The target is a DUF4440 domain-containing protein from Streptosporangiaceae.

Target sequence: MSLAPVETAQHVAVALQEAHAREDVDRYVELFDPAATWITSRGTLIVGRKELAEYLARVMPGGLAGGSVAYRVAHARPAGDGAAVVVIEQEYRRADGTLKEVGGRHRHTYVVTTESAGEWSIVAGQNTTVAADA

Starting nanobody, numbered sequentially rather than by an antibody scheme: QVQLQESGGGLVQPGGSLRLSCAASGRTLSNSAASWFRQAPGKEREFVAVARWGVDVTFYADSVQGRFTVSRDDAKNTVYLQMNSLKPEDTAVYYCAISYLKGKRTIQAYWGQGTQVTVSA

A model of the two together, with the target as the first chain:
């Protein structure tokens, strides 16, 4: 019995949002494969959990400044057996609930692997900042 | 332990509507995903729709987009599938599934027993 890629994507979004909202670096990094790659919004390539943890430790604690972050699935599809491509829209809001107009919207593309027992892991991710009104 | 009971199936003419219900017991549905699948005779089970708790984003299979709506009632611990403009090809047993994260990266899913929907001229 298997779930659809979009169902896996919903749970990826929940896990990322919960870890990010807590500003919990270890919780966030554990969603990634030990050898996963990440490309930051500035184009910096990060390879592996250790480098990702070091990066997030610099930017995540306090980064929400009392505001909030939402992760919403925009797209998901299979990428062969045992993997999926997942697109998630990430949105930051200020403490007063208003959208951060500059740098407040991002799209992430993830590659996610799955095991037959429902275990998933992010093996690659990339952050693209969505420009304000193009 | 989650137990799911689907209801609301039946016989309907093309163009008609049905509303399926999936009542969950054993835990609250917070932070879970609720989905509907269907299986026609001789075919594999296929995805129909999914919604996550507290979000306004839902996904539908292309074949049902614009005709089916998934929704939830948290007070009743129940998920719904409103099916409009039904077609003979929608004939199937419909199953609900509730899934959630067990731990950090493991998805636990529970399935209902199914309810028959038959659309015939």
């Amino acid at each position: 019995m298997s779930l659809a890629p979009v169902e896996t994507a919903q749970h990826v979004a929940v896990a990322l949002q919960e870890a990010h909202a807590r500003e919990d670096v270890d919780r966030y990094v554990e969603l990634f494969d030990p050898a996963a790659t990440w490309i930051t919004s500035r184009g910096t390539l990060i390879v592996g959990r250790k480098e990702l943890a070091e990066y997030l430790a610099r930017v995540m604690p306090g980064g929400l400044a009392g505001g909030s972050v939402a992760y919403r699935v925009a797209h998901a599809r299979p990428a062969g057996d045992g993997a999926a491509v997942v697109v998630i829209e990430q949105e930051y809001r200020r403490a007063d609930g208003t959208l951060k107009e500059v740098g407040g919207r991002h799209r992430h593309t993830y590659v996610v692997t799955t095991e037959s027992a429902g275990e998933w892991s992010i093996v690659a991710g990339q952050n693209t900042t969505v420009a304000a009104d193009a | 332990q989650v137990q799911l009971q689907e209801s609301g199936g039946g016989l309907v003419q093309p163009g008609g509507s049905l509303r399926l219900s999936c009542a969950a017991s054993g835990r609250t549905l917070s932070n879970s995903a609720a989905s509907w699948f269907r299986q026609a005779p001789g075919k594999e089970r296929e995805f129909v729709a999914v919604a996550r708790w507290g979000v306004d984003v839902t996904f539908y299979a292309d074949s049902v987009q614009g005709r089916f709506t998934v929704s939830r009632d948290d007070a009743k611990n129940t998920v719904y599938l409103q099916m409009n403009s039904l077609k003979p090809e929608d004939t199937a047993v419909y199953y609900c599934a509730i899934s959630y994260l067990k731990g950090k990266r493991t998805i636990q899913a529970y399935w209902g027993q199914g309810t028959q929907v038959t659309v015939s001229a």

The structures and binding effects that follow may be plausible, but all are computed, not measured.

The first design carries R52S/V55D/D56L/R105F, and its predicted binding is far weaker than that of the starting nanobody, which serves as the reference. In the reference, R52 of CDR2 hydrogen-bonds to the backbone of target Y71, and R105 of CDR3 forms a salt bridge with target E119. Binder V55 and D56 only graze target R72. The mutant has no reliable modelled pose. Losing the arginines is a likely cause, but the four mutations cannot be separated.

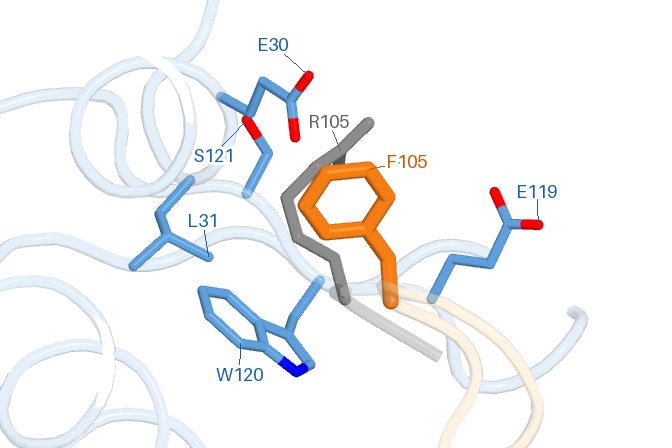
R105F beside target E30, L31, E119 and W120, with the old side chain gray, the new one orange and target residues blue. Throughout, dashed lines are the polar contacts of just the one model drawn; a bond that most other predictions lack is treated as absent in the text.

I107Y, in CDR3, ranks far worse than the reference. The isoleucine nestles among target L3, T8, H11 and W120, while its backbone pairs with that of target G118. With tyrosine, the nanobody cannot be placed with confidence, suggesting that this niche is too tight for an aromatic ring.

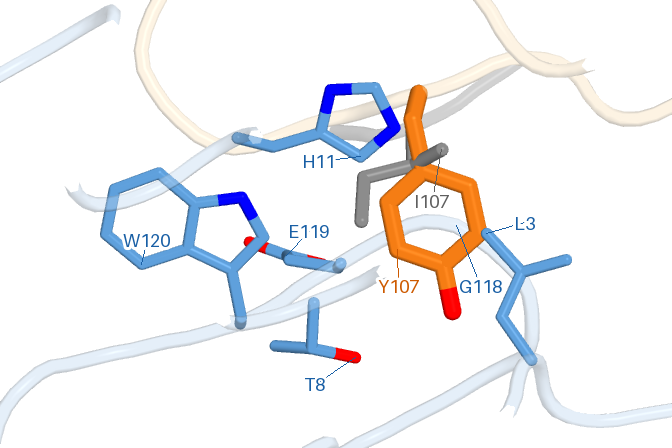
I107Y among target L3, T8, H11 and W120.

The CDR1 mutation S35A is predicted to diminish binding sharply. Serine lies against target E7, and the alanine design yields no dependable complex. Only a hydroxyl is removed, so the target's carboxylate may need a polar neighbour, although the starting model shows no hydrogen bond between them.

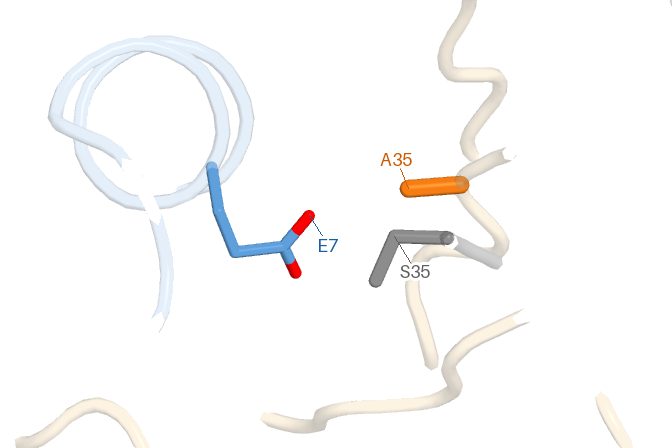
S35A next to target E7.

With V50H in CDR2, the design underperforms in silico. Valine contacts target V6 and E7, whereas histidine contacts E7 and Q10. Binder R45 gains a hydrogen bond to the backbone of target S2, but binder R52 loses its bond to target Y71. The larger, more polar ring probably nudges the interface out of alignment.

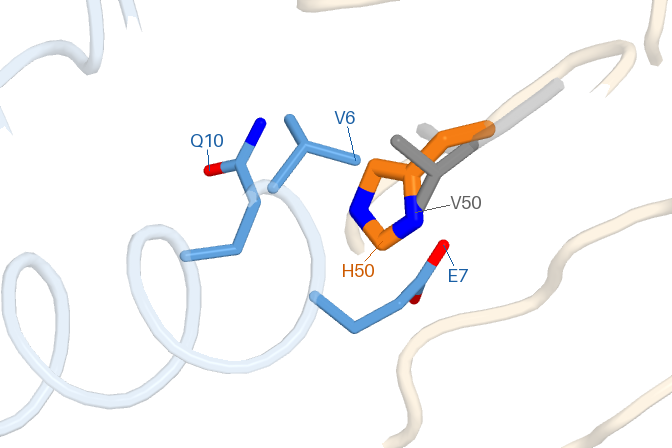
V50H facing target V6, E7 and Q10.

The combination V55M/D56N/Y100Q/I107M is inferior by the score. Binder positions 55, 56 and 100 make little or no contact before or after, and methionine at 107 keeps the partners of isoleucine. Elsewhere, binder V50 separates from target V6 and E7, and binder F59 from target V73. The contacts do not reveal which mutation is responsible.

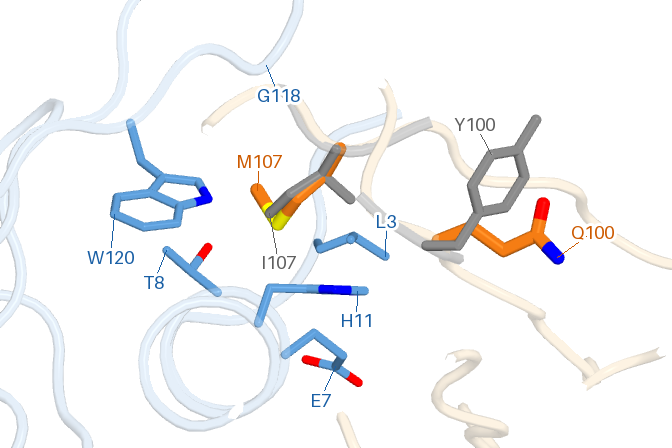
I107M and Y100Q with target L3, T8, H11 and W120.

A109R, in CDR3, is predicted to boost binding. Alanine reaches only target L3. Arginine keeps that contact and adds a salt bridge to target E7 and a hydrogen bond to the backbone of target M1. Its length and positive charge appear to suit the exposed acid on this helix, outweighing some packing lost by binder S35, F47 and V50. This design becomes the reference.

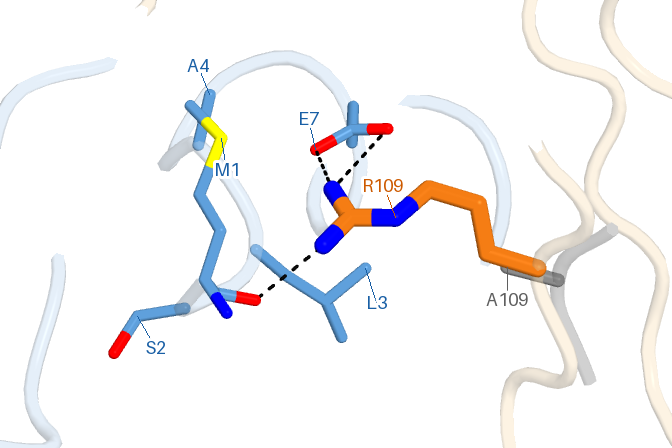
A109R beside target M1, L3 and E7.

Adding A33I in CDR1 gives a design that outperforms the new reference in silico. Alanine scarcely reaches target H11, while isoleucine rests against both Q10 and H11, probably filling spare room along the helix. Nearby, binder S35 gains a hydrogen bond to target E7. The reference now carries A33I/A109R.

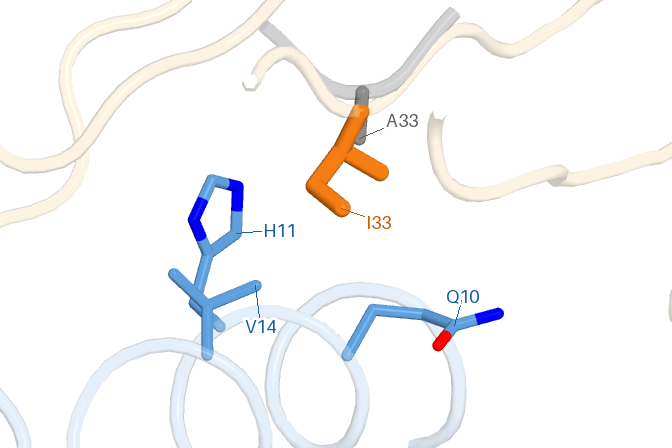
A33I facing target Q10, H11 and V14.

W53N/V55G/Y100H/K104P ranks better, and all four mutations join the reference. In CDR2, position 53 has no lasting contact in either form, and glycine at 55 gives up packing against target R72. In CDR3, position 100 still only brushes target H11, and proline at 104 stays against target E30 without the lysine's salt bridge. Binder F59 gains contact with target Q10. These changes do not readily explain the gain. Glycine and proline might favor useful loop shapes, but no single mutation can be credited.

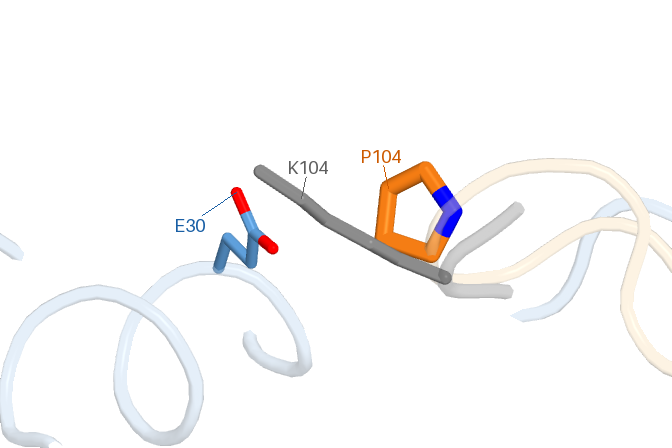
K104P next to target E30.

For S99L in CDR3, predicted binding is much weaker. Serine hydrogen-bonds to target H11, whereas leucine can only press against H11 and E7. The bond between binder S35 and target E7 also disappears. A bulky hydrocarbon seems to disrupt a polar cluster that a small hydroxyl fits well.

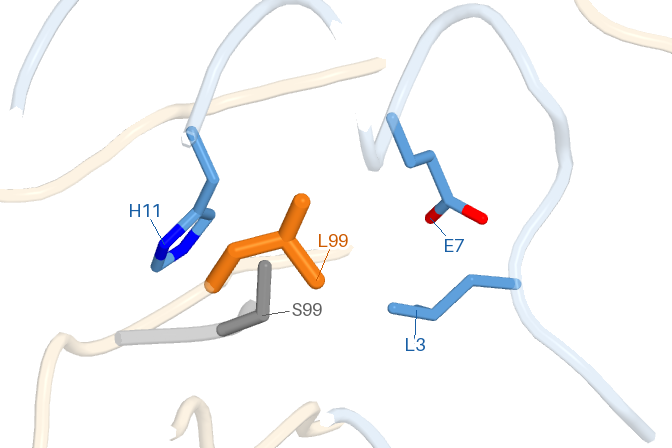
S99L with target L3, E7 and H11.

R52V, in CDR2, is greatly inferior by the score. In the current reference, arginine lies along target Q10 and V14 and hydrogen-bonds to target Q17 and the Y71 backbone, linking a helix to a strand. Valine retains only the Q10 contact. The site appears to need both reach and hydrogen-bond donors, and the valine side chain offers neither.

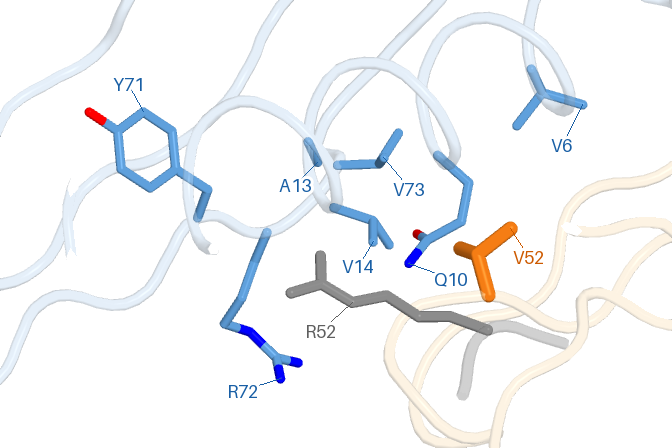
R52V among target Q10, V14 and Y71.

The CDR3 mutation R105M underperforms by a wide margin in silico. Methionine still packs against target L31 and W120, and its main chain keeps the hydrogen bonds to W120. What disappears is the work of the guanidinium group: the salt bridge to target E119 and the side-chain bonds to the backbones of target E30 and W120. Packing apparently cannot replace these, even though the mutation removes a like charge near target R49.

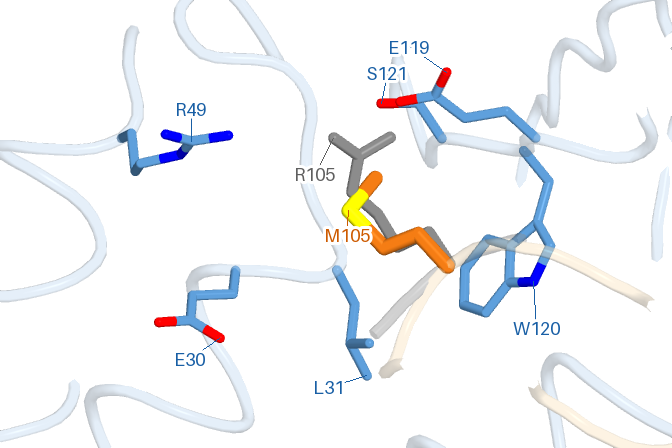
R105M with target E30, L31, R49, E119 and W120.

I33S/V50I/R52K/I107V ranks worse than the reference. Serine at 33 hardly reaches target Q10 and H11, and isoleucine at 50 trades target Q10 for E7. Lysine at 52 preserves the charge but not the hydrogen bonds of arginine, while valine at 107 loses target T8 and W120. Even similar side chains can thus thin an interface, though the share of each in the outcome is unknown.

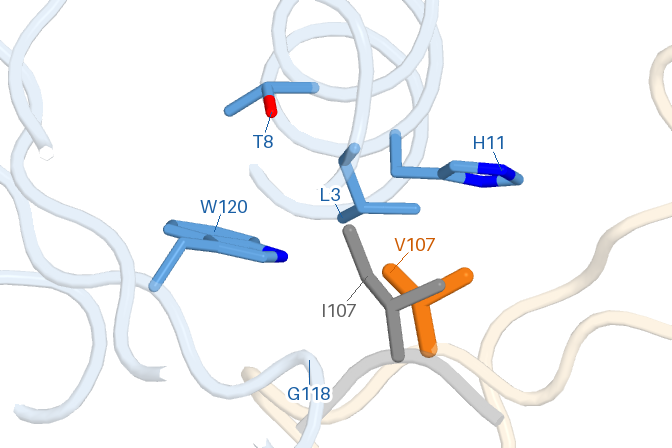
I107V among target L3, T8, H11 and W120.

Together, I33S/F59L/R105N/R109Y are predicted to diminish binding greatly. No trustworthy pose emerges. The design shrinks binder I33 and replaces the aromatic ring of F59, which in the reference covers target V6, Q10, V73 and A74. It also removes the arginines that pair with target E119 and E7. Any of these losses could contribute.

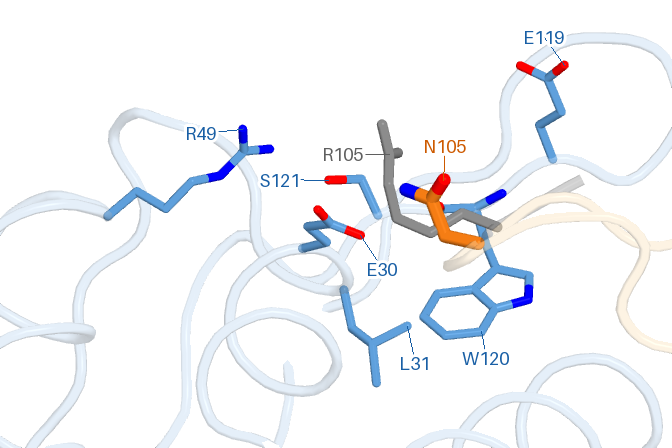
R105N beside target E30, L31, E119 and W120.

With I33D/V50Q/R52Q/I107N, the design is far inferior by the score. Its placement on the target is too uncertain to show new contacts. Three hydrophobic side chains that lie against the target's first helix become polar or charged, and binder R52 loses its guanidinium. Burying polar groups without partners is costly, which may account for part of the decline.

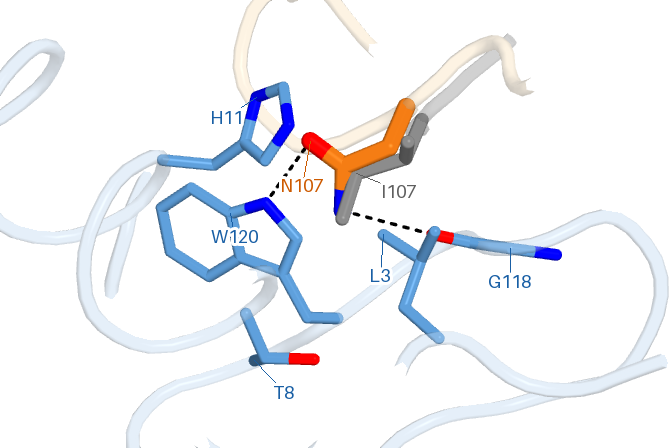
I107N with target L3, T8, H11 and W120.

V50Y, in CDR2, makes predicted binding much weaker. Tyrosine keeps the valine's contacts with target V6 and Q10 and adds a hydrogen bond to Q10. However, binder S35, R52 and V57 lose their bonds to target E7, Q17 and Q10, respectively. As with histidine here, a large ring seems to unsettle its neighbours, and the new bond does not compensate.

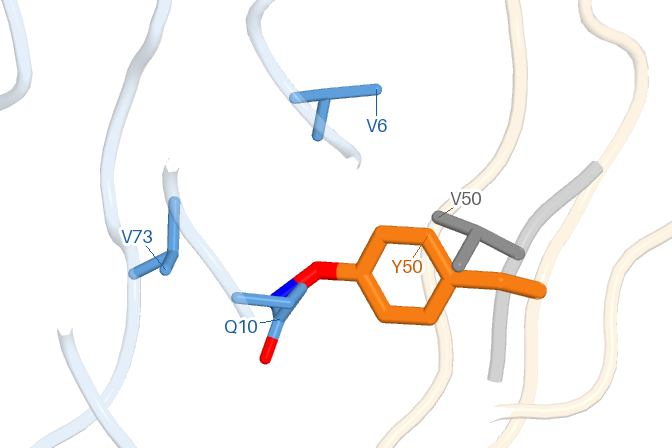
V50Y facing target V6, Q10 and V73.

I107L, in CDR3, ranks far worse. Leucine preserves the backbone bond to target G118 and the contact with H11, but loses target L3, T8 and W120. Since the two side chains are isomers, shape probably matters more than hydrophobicity alone: moving the branch one carbon outward appears to spoil the fit.

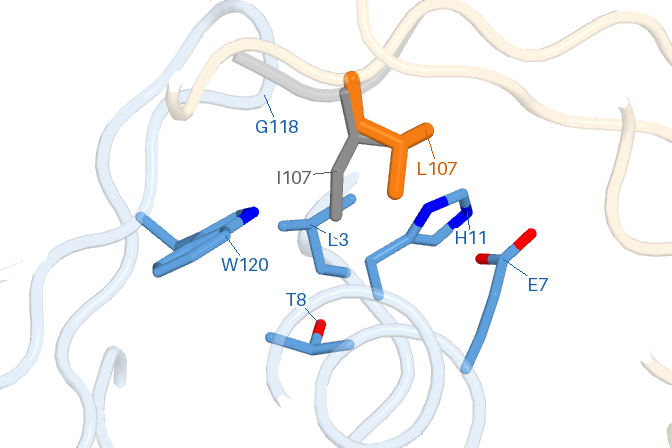
I107L among target L3, T8, H11, G118 and W120.

L101I, also in CDR3, underperforms in silico. Leucine lies against target H11 and W120, whereas isoleucine touches target A15 instead. Binder R105 and R109 also each lose a hydrogen bond, to target W120 and M1 respectively. Branching closer to the backbone may keep the side chain from settling against the two rings.

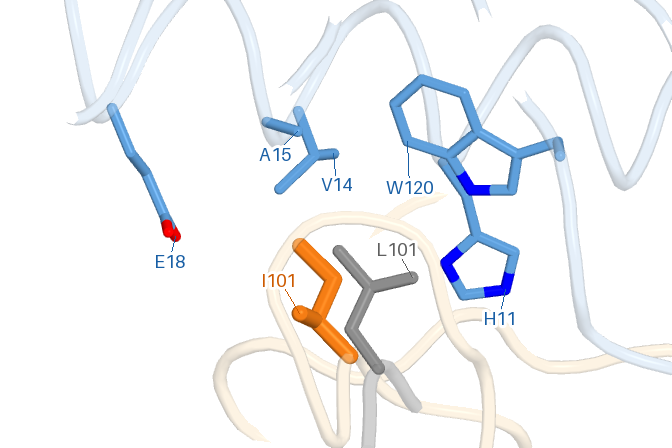
L101I beside target H11, A15 and W120.

The best design overall carries A33I/W53N/V55G/Y100H/K104P/A109R. Its predicted binding is far stronger than that of the starting nanobody, and its interface is modelled with confidence.

Final sequence: QVQLQESGGGLVQPGGSLRLSCAASGRTLSNSIASWFRQAPGKEREFVAVARNGGDVTFYADSVQGRFTVSRDDAKNTVYLQMNSLKPEDTAVYYCAISHLKGPRTIQRYWGQGTQVTVSA

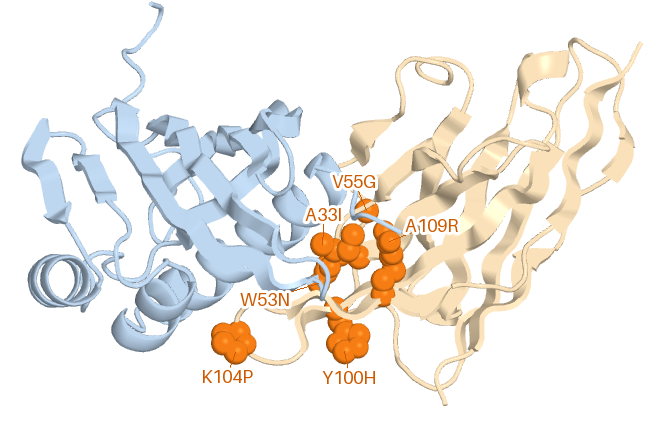
The final complex, with the target pale blue, the binder pale orange and side chains that differ from the start as orange spheres.

The predictions favor a binder that covers the target helix from V6 to Q17 and pairs its CDR3 backbone with target G118 and W120. Three binder arginines supply key polar contacts: R52 to target Q17 and Y71, R105 to target E30, E119 and W120, and R109 to target E7 and M1. Small hydroxyl side chains are preferred at binder positions 35 and 99, facing target E7 and H11.

Around these, the models favor closely fitted hydrophobic residues on the binder: isoleucine at 33 and 107, valine at 50 and leucine at 101. Binder F59 and framework F37 and F47 add aromatic packing, though none is tested alone, while positions 53, 55, 100 and 104 accept change as a group. The predictions argue against rings at binder positions 50 and 107, bulk at 99, loss of the three arginines, and treating leucine and isoleucine as interchangeable.